The target is a bacterial protein containing a methyltransferase small domain. The site takes in a beta strand, a neighbouring helix and a long loop near the N-terminus, and the binder is a 77-residue miniprotein. All structures and binding outcomes here are computed predictions, not measurements.

Target sequence: MYQKVKETELYLPEISYEVTESRLRDYDIKVLQPRHGYRFSIDSILLADFARIRKFDRILDIGTGCGIIAMVLAKKYSSVKIAALEKQKDLARIAGKNILLNHMDQRITLYEWDLNRISEIFPAGSFDHIVINPPYRSPVSGRLCRNSQEALARHEILTDLDQILSATRHVLHPGGRVSLIYSADRAAKLLAGMRELNLEPKRLRMIHPDLNIPAKLILVEGCKDAGEELRVLPPLFLKSQ

Starting binder: MKYVIRIKYKDGVFKVYIFREKYKKEIEKLPGAGALLFRFDEEEAKKLFEKYGLDLDDIERIKENGETFETVIEVEE

Modelled complex:
Amino acid sequence: MYQKVKETELYLPEISYEVTESRLRDYDIKVLQPRHGYRFSIDSILLADFARIRKFDRILDIGTGCGIIAMVLAKKYSSVKIAALEKQKDLARIAGKNILLNHMDQRITLYEWDLNRISEIFPAGSFDHIVINPPYRSPVSGRLCRNSQEALARHEILTDLDQILSATRHVLHPGGRVSLIYSADRAAKLLAGMRELNLEPKRLRMIHPDLNIPAKLILVEGCKDAGEELRVLPPLFLKSQ
Amino acid sequence: MKYVIRIKYKDGVFKVYIFREKYKKEIEKLPGAGALLFRFDEEEAKKLFEKYGLDLDDIERIKENGETFETVIEVEE
């Protein structure tokens, strides 16, 4: 039996909270996102601009949220296909709506899936490039952190990073690249974890709010099974100089 | 245009794939093109079936037999 529906209504569990529509002007992308709670940040745009995508790359966007990075990459690169992975059901459903709203369902495949079970849907070596904007709240900067809560939050953050990097290594083909944005105050842990998994850091950029303020974010590109030599790029200052 | 809704039950959840019918062959090649994969609980699967006027008894068959269920819906642009 056939039923006629609007494309944006194809899957109908209710989203349990209010969403807003906005526009990512530089890319002419319409974006649905939760009014409260998770909302995309400039971090996603910075990562998408930093990633060096090659023609016909098979791309995985780990933790796609509402789909922003995947959609920006689809706009920037006409010849790529993107898998977008999101565990949280409400976010994945908003990402699906965004993909349809922007007519990108030929270019972006969405998986509501647990990263820890990624090998059940992707063979080893499936991707040429992986982009990741992981959760990275520092326990030191968190308002919820107390001594025992701080230890738990730190453990969860570090466990998530290790899981993300392990999954990345598994599904990235040899010589493939991973691009991440992360908290600058955890840069040493990120770089060490990448090297431990032979995701050799090749390019790095620090992001500062302003000229005389310490970096808040780090962008890094790693290459699976590559040799040494890291290029530290000119820093980015968010406030115009 | 036509979309396929494909549903499997595994590990306590309904895996719901939604994709354009014309990409059916490409969906089987990973990383795929054009599929949206969601994980529904039983109440969400029931709401999906009710929305499209599908037989709710098929939900029990999907759960019990592990069978893949497919249907085609027509979408307005």

At the start, the binder's third strand pairs with the target's strand at L110 and E112, while its tail runs along the target's N-terminal loop. Every change is made to the binder, on top of the running best.

## Design 1: position 38

The first change is F to I at position 38, where the ring rests against the target's R93 and L110. It probably leaves the binder binding less tightly, so it is dropped. The isoleucine touches the target's P13 instead, and a small branched side chain likely cannot span helix and strand as the ring does.

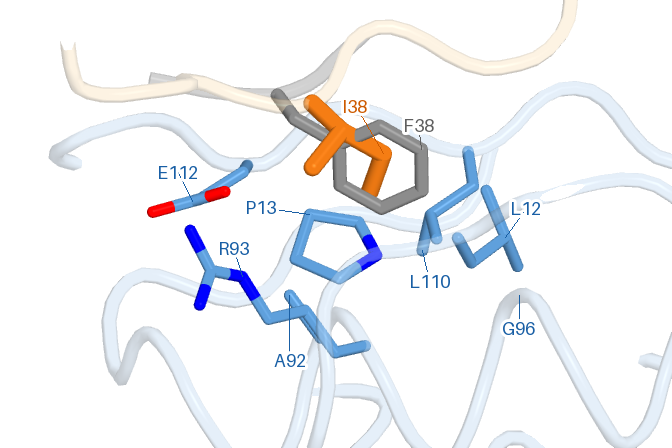
F to I at position 38 near the target's P13, R93 and L110, with the old side chain gray, the new one orange and the target blue. The close-ups each come from a single predicted structure, whose polar contacts are dashed; the discussion ignores those that don't recur across predictions.

## Design 2: position 58

Next is D to E at position 58, a third-helix residue with no lasting target contact. The prediction is that this strengthens binding, making it the running best. The glutamate reaches the target's M1, perhaps thanks to its extra carbon.

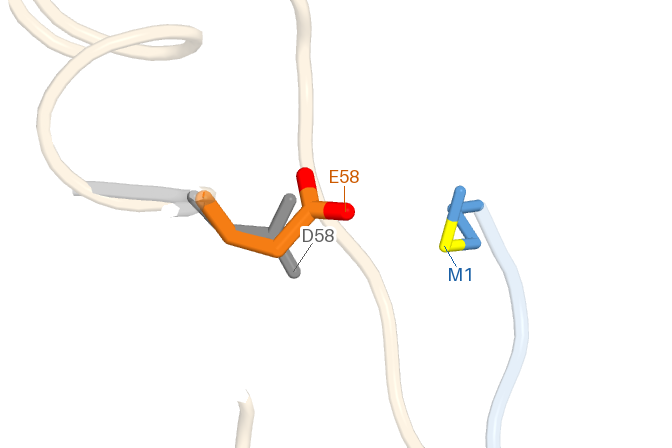
D to E at position 58, with the target's M1.

## Design 3: positions 30 and 37

This design combines L to I at position 30, a loop residue off the interface, with L to M at position 37, which pairs with the target's strand and lies against Y111 and W113. The variant is predicted to be a better binder, and both changes stay. Neither position gains a contact, but the pose shifts and the binder's Y3 settles against the target's E7 and L100. Either change could be responsible.

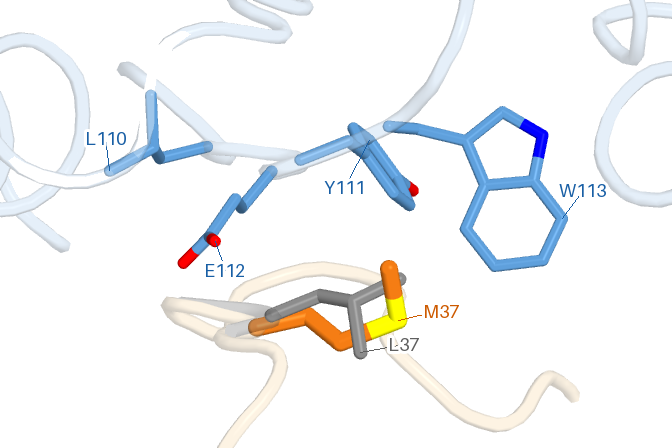
L to M at position 37, with the target's L110, Y111, E112 and W113.

## Design 4: positions 15 and 37

Here K to N at position 15, in the second strand, comes with M back to L at position 37. Both old side chains touch the target's W113. Modelled recognition of the target is about equal to that of the running best, which stays. The asparagine only grazes W113, while leucine keeps methionine's contacts, suggesting that either hydrophobic residue can serve at 37.

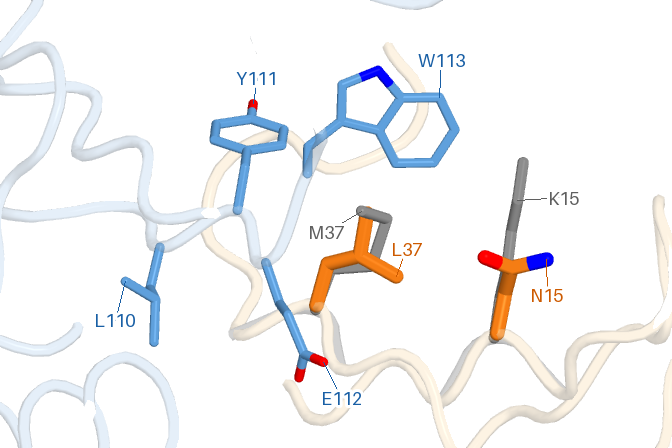
K to N at position 15 and M to L at position 37, with the target's L110 through W113.

## Design 5: positions 30, 37 and 50

I to L at position 30 and M to L at position 37 are joined by E to K at position 50, in the second helix. Of the old residues, only M37 touches the target, along its strand. Predicted engagement falls far below the running best, and the set is discarded. Position 37 keeps its contacts and the other two still make none. Since design 4 tolerates leucine at 37, an indirect effect from 30 or 50 seems likelier.

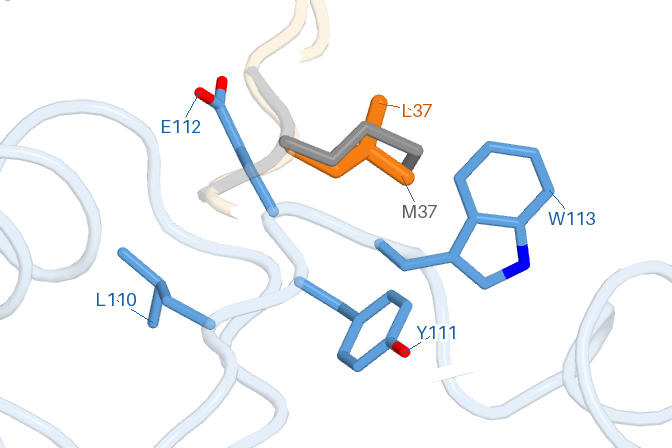
M to L at position 37, with the target's L110 through W113.

## Design 6: positions 39 and 51

The changes are R to K at position 39 and K to E at position 51. The arginine lies against the target's E112 and W113, with backbone hydrogen bonds to R93 and E112. The lysine touches the target's L12 and hydrogen bonds to the backbone of E9.

The pair probably loosens binding and is not kept. K39 preserves the arginine's contacts, but E51 loses the hydrogen bond and moves to the target's Y11. Position 51 is the likelier cause, since glutamate cannot donate that bond and may be repelled by the acidic loop.

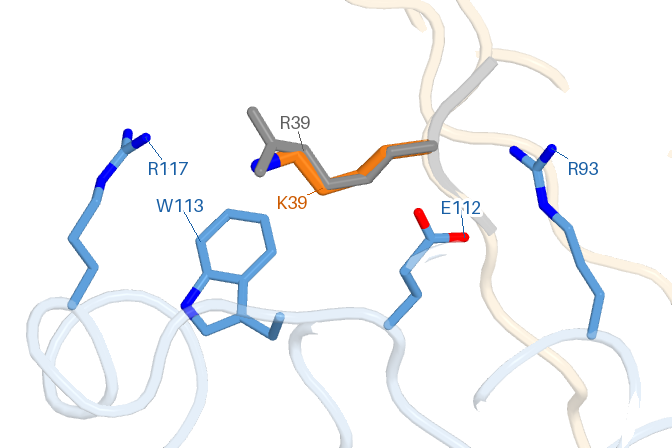
R to K at position 39, with the target's R93, E112, W113 and R117.

## Design 7: positions 39 and 51

Now it is R to Y at position 39, beside the target's E112 and W113, and K to L at position 51, beside E9 and L12. The expectation is much weaker binding, so the running best stands. Tyrosine keeps its packing but loses the backbone bond to the target's R93, and leucine hardly reaches the loop. Losing polar anchors at both places may explain the drop.

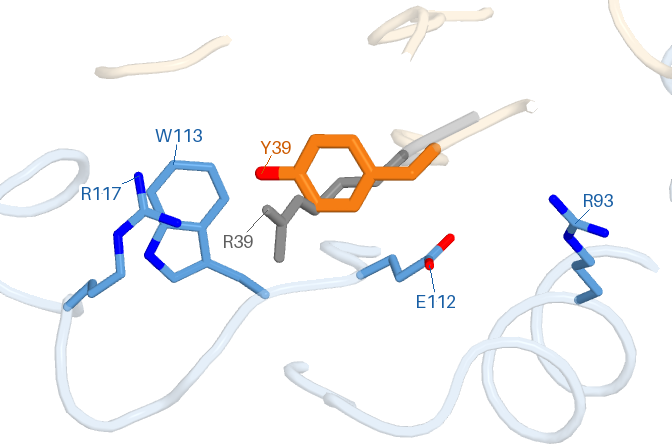
R to Y at position 39, with the target's R93, E112, W113 and R117.

## Design 8: positions 36 and 39

L to V at position 36 accompanies R to Y at position 39. The leucine nestles against G96, I99 and L100 on the target's helix, while the arginine sits by E112 and W113. This is predicted to be a far worse binder and is set aside. No reliable bound arrangement emerges. Valine may be too short for the hydrophobic patch, though tyrosine at 39 is also suspect after design 7.

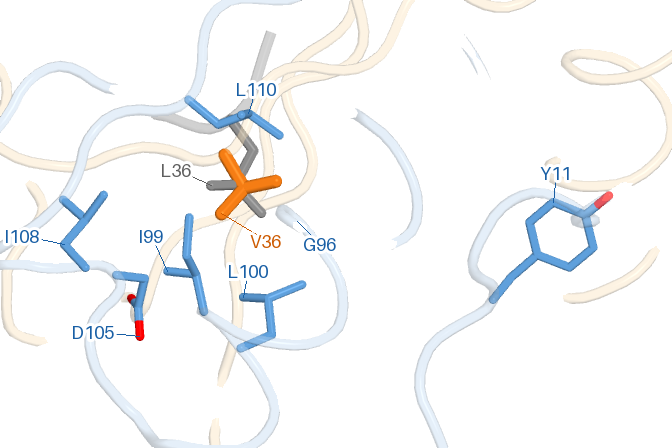
L to V at position 36, with the target's G96, I99, L100 and L110.

## Design 9: position 76

The change is E to Q at position 76, a tail residue that touches the target's K4 and pairs with the backbone of V5. Computed recognition is about the same, and the glutamate stays. Glutamine pairs with the backbone of the target's E7 instead, which suggests that the tail can slide and does not depend on this charge.

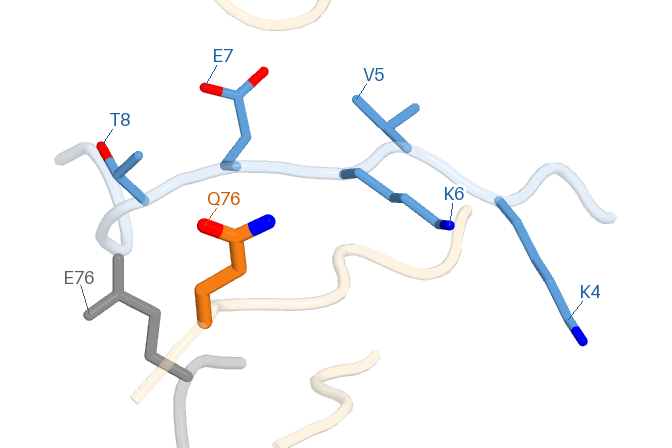
E to Q at position 76, with the target's K4 through T8.

## Design 10: positions 38 and 40

This design makes F to R at position 38 and F to W at position 40. The first ring touches the target's Y11, R93 and L110, and the second L12, P13 and R93. Predicted engagement drops sharply, with no trustworthy placement of the binder, so neither change is kept. Arginine would put a positive charge beside the target's R93, and tryptophan may crowd the loop.

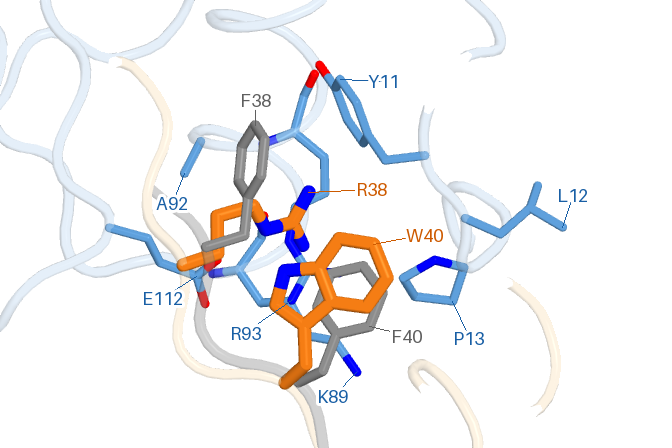
F to R at position 38 and F to W at position 40, overlaid on the earlier pose near the target's L12, P13 and R93.

## Design 11: positions 20, 47 and 51

The changes are R to E at position 20, K to D at position 47 and K to R at position 51. The binder's R20 and K47 only brush the target's D105 and L12, respectively, while K51 bonds to the backbone of E9. The trio probably leaves binding far weaker and is dropped. The model settles on no clear complex. Two positive charges turn negative near acidic parts of the target, so repulsion is plausible.

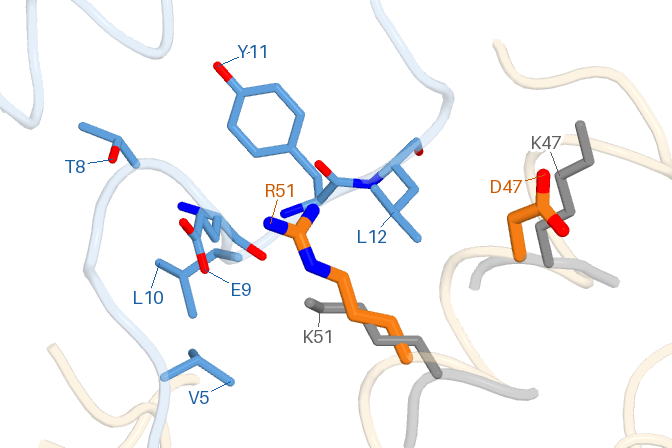
K to D at position 47 and K to R at position 51, overlaid on the earlier pose near the target's E9, Y11 and L12.

## Design 12: positions 36 and 44

L to I at position 36, against the target's I99 and L100, is paired with E to L at position 44, a second-helix residue that forms salt bridges with the target's K89 and R93. Binding is expected to weaken greatly, and the running best holds. Again no dependable pose appears. Leucine cannot make those salt bridges, and isoleucine, branched near the backbone like valine, may fit the helix poorly.

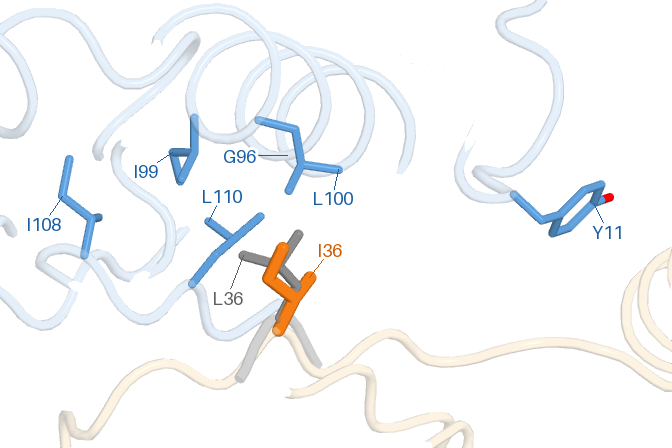
L to I at position 36, with the target's G96, I99, L100 and L110.

## Design 13: positions 38 and 77

Here F to Y at position 38, among the target's Y11, R93 and L110, comes with E to D at position 77, the last residue, near the target's E7. The variant is modelled as a much worse binder and is not kept. Tyrosine still touches R93 and L110, the aspartate makes no lasting contact, and the binder's F40 and E44 lose packing against the loop. The added hydroxyl may not suit a snug site, but its effect is not isolated.

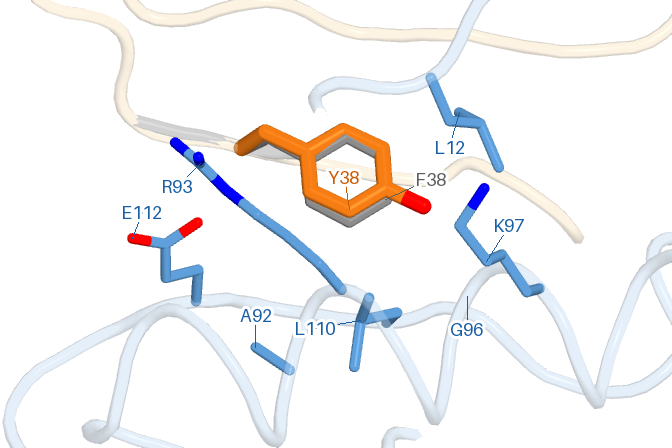
F to Y at position 38, with the target's L12, R93, G96 and L110.

## Design 14: positions 35 and 73

The changes are A to T at position 35, whose backbone pairs with the target's L110, and I to Q at position 73, in the fourth strand against the target's L10. Predicted recognition improves, giving a new running best. Threonine keeps the pairing, glutamine makes no steady contact, and the binder's R20 regains a salt bridge with the target's D105. Threonine's preference for strands may help, though the credit cannot be divided.

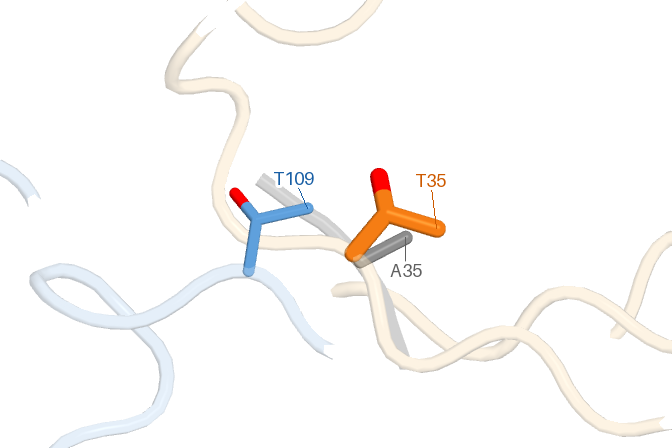
A to T at position 35, with the target's T109.

## Design 15: positions 47 and 73

Next come K to E at position 47, which skims the target's Y11, and Q to F at position 73, which has no regular partner. Computed engagement is greatly reduced, and both are dropped. The glutamate gains a hydrogen bond to Y11, while the phenylalanine finds nothing to hold. These contacts do not explain the loss, although design 11 also makes position 47 acidic.

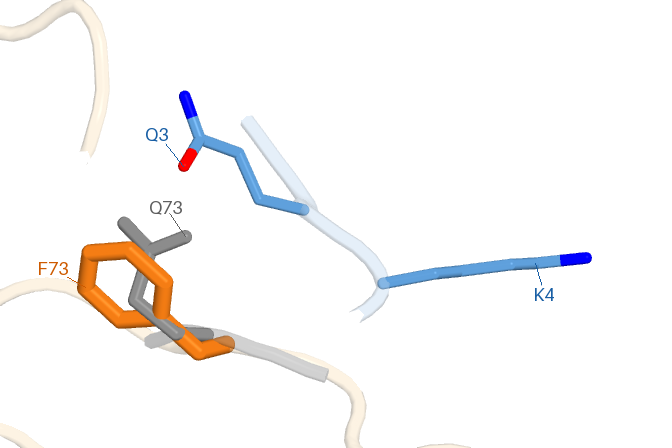
Q to F at position 73, with the target's Q3 and K4.

## Design 16: positions 23, 40 and 54

This design has Y to N at position 23, F to L at position 40 and L to I at position 54. The tyrosine, in a loop, packs and hydrogen bonds with the target's Q106. The phenylalanine touches P13 and R93, and the leucine is off the interface.

Together they probably tighten binding, and all are kept. Asparagine retains the Q106 bond, L40 holds on to P13, and I54 makes no contact. The binder's F38 and L48 now reach P13 too, so a smaller residue at 40 may let the target's loop settle closer.

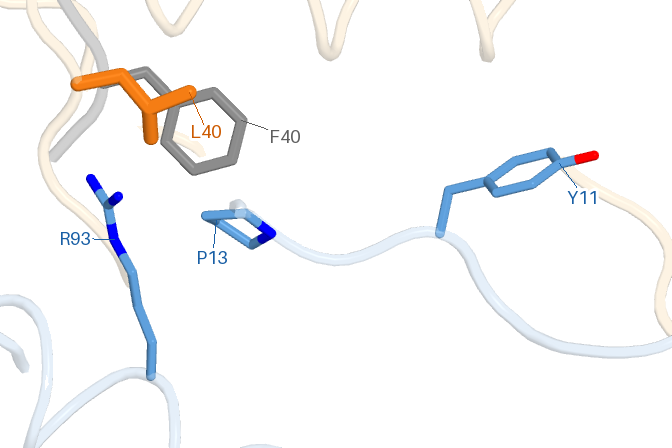
F to L at position 40, with the target's Y11, P13 and R93.

## What this target wants

Design 16 is the best overall, and is predicted to bind far better than the start. It carries the changes from designs 2, 3, 14 and 16.

Final binder: MKYVIRIKYKDGVFKVYIFREKNKKEIEKIPGAGTLMFRLDEEEAKKLFEKYGIDLDEIERIKENGETFETVQEVEE

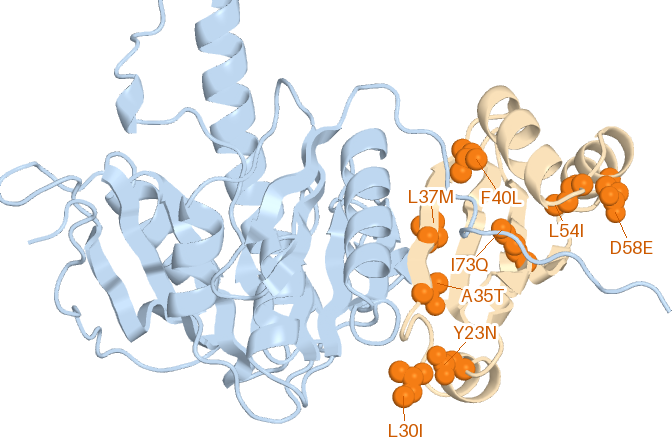
The final complex, with the target pale blue, the binder pale orange and side chains that differ from the start as orange spheres.

The predictions favor a binder strand that pairs with the target's L110 and E112, with threonine at 35 and methionine or leucine at 37 against Y111 and W113. They favor leucine at 36 on the target's I99 and L100, and phenylalanine at 38 between R93 and L110. Leucines at binder positions 40 and 48 cover the target's P13.

Around this core, the favored design keeps R39 by the target's E112, E44 bridging to K89 and R93, R20 bridging to D105, and N23 bonding to Q106. The binder's K51 and tail follow the N-terminal loop, where Q73 also makes backbone hydrogen bonds in the final model.

The clearest thing to avoid is isoleucine at 38. With less certainty, because the changes come in groups, the predictions also disfavor tyrosine or arginine at 38, valine or isoleucine at 36, tyrosine at 39, tryptophan at 40, losing the acid at 44, and acidic residues at 20, 47 or 51.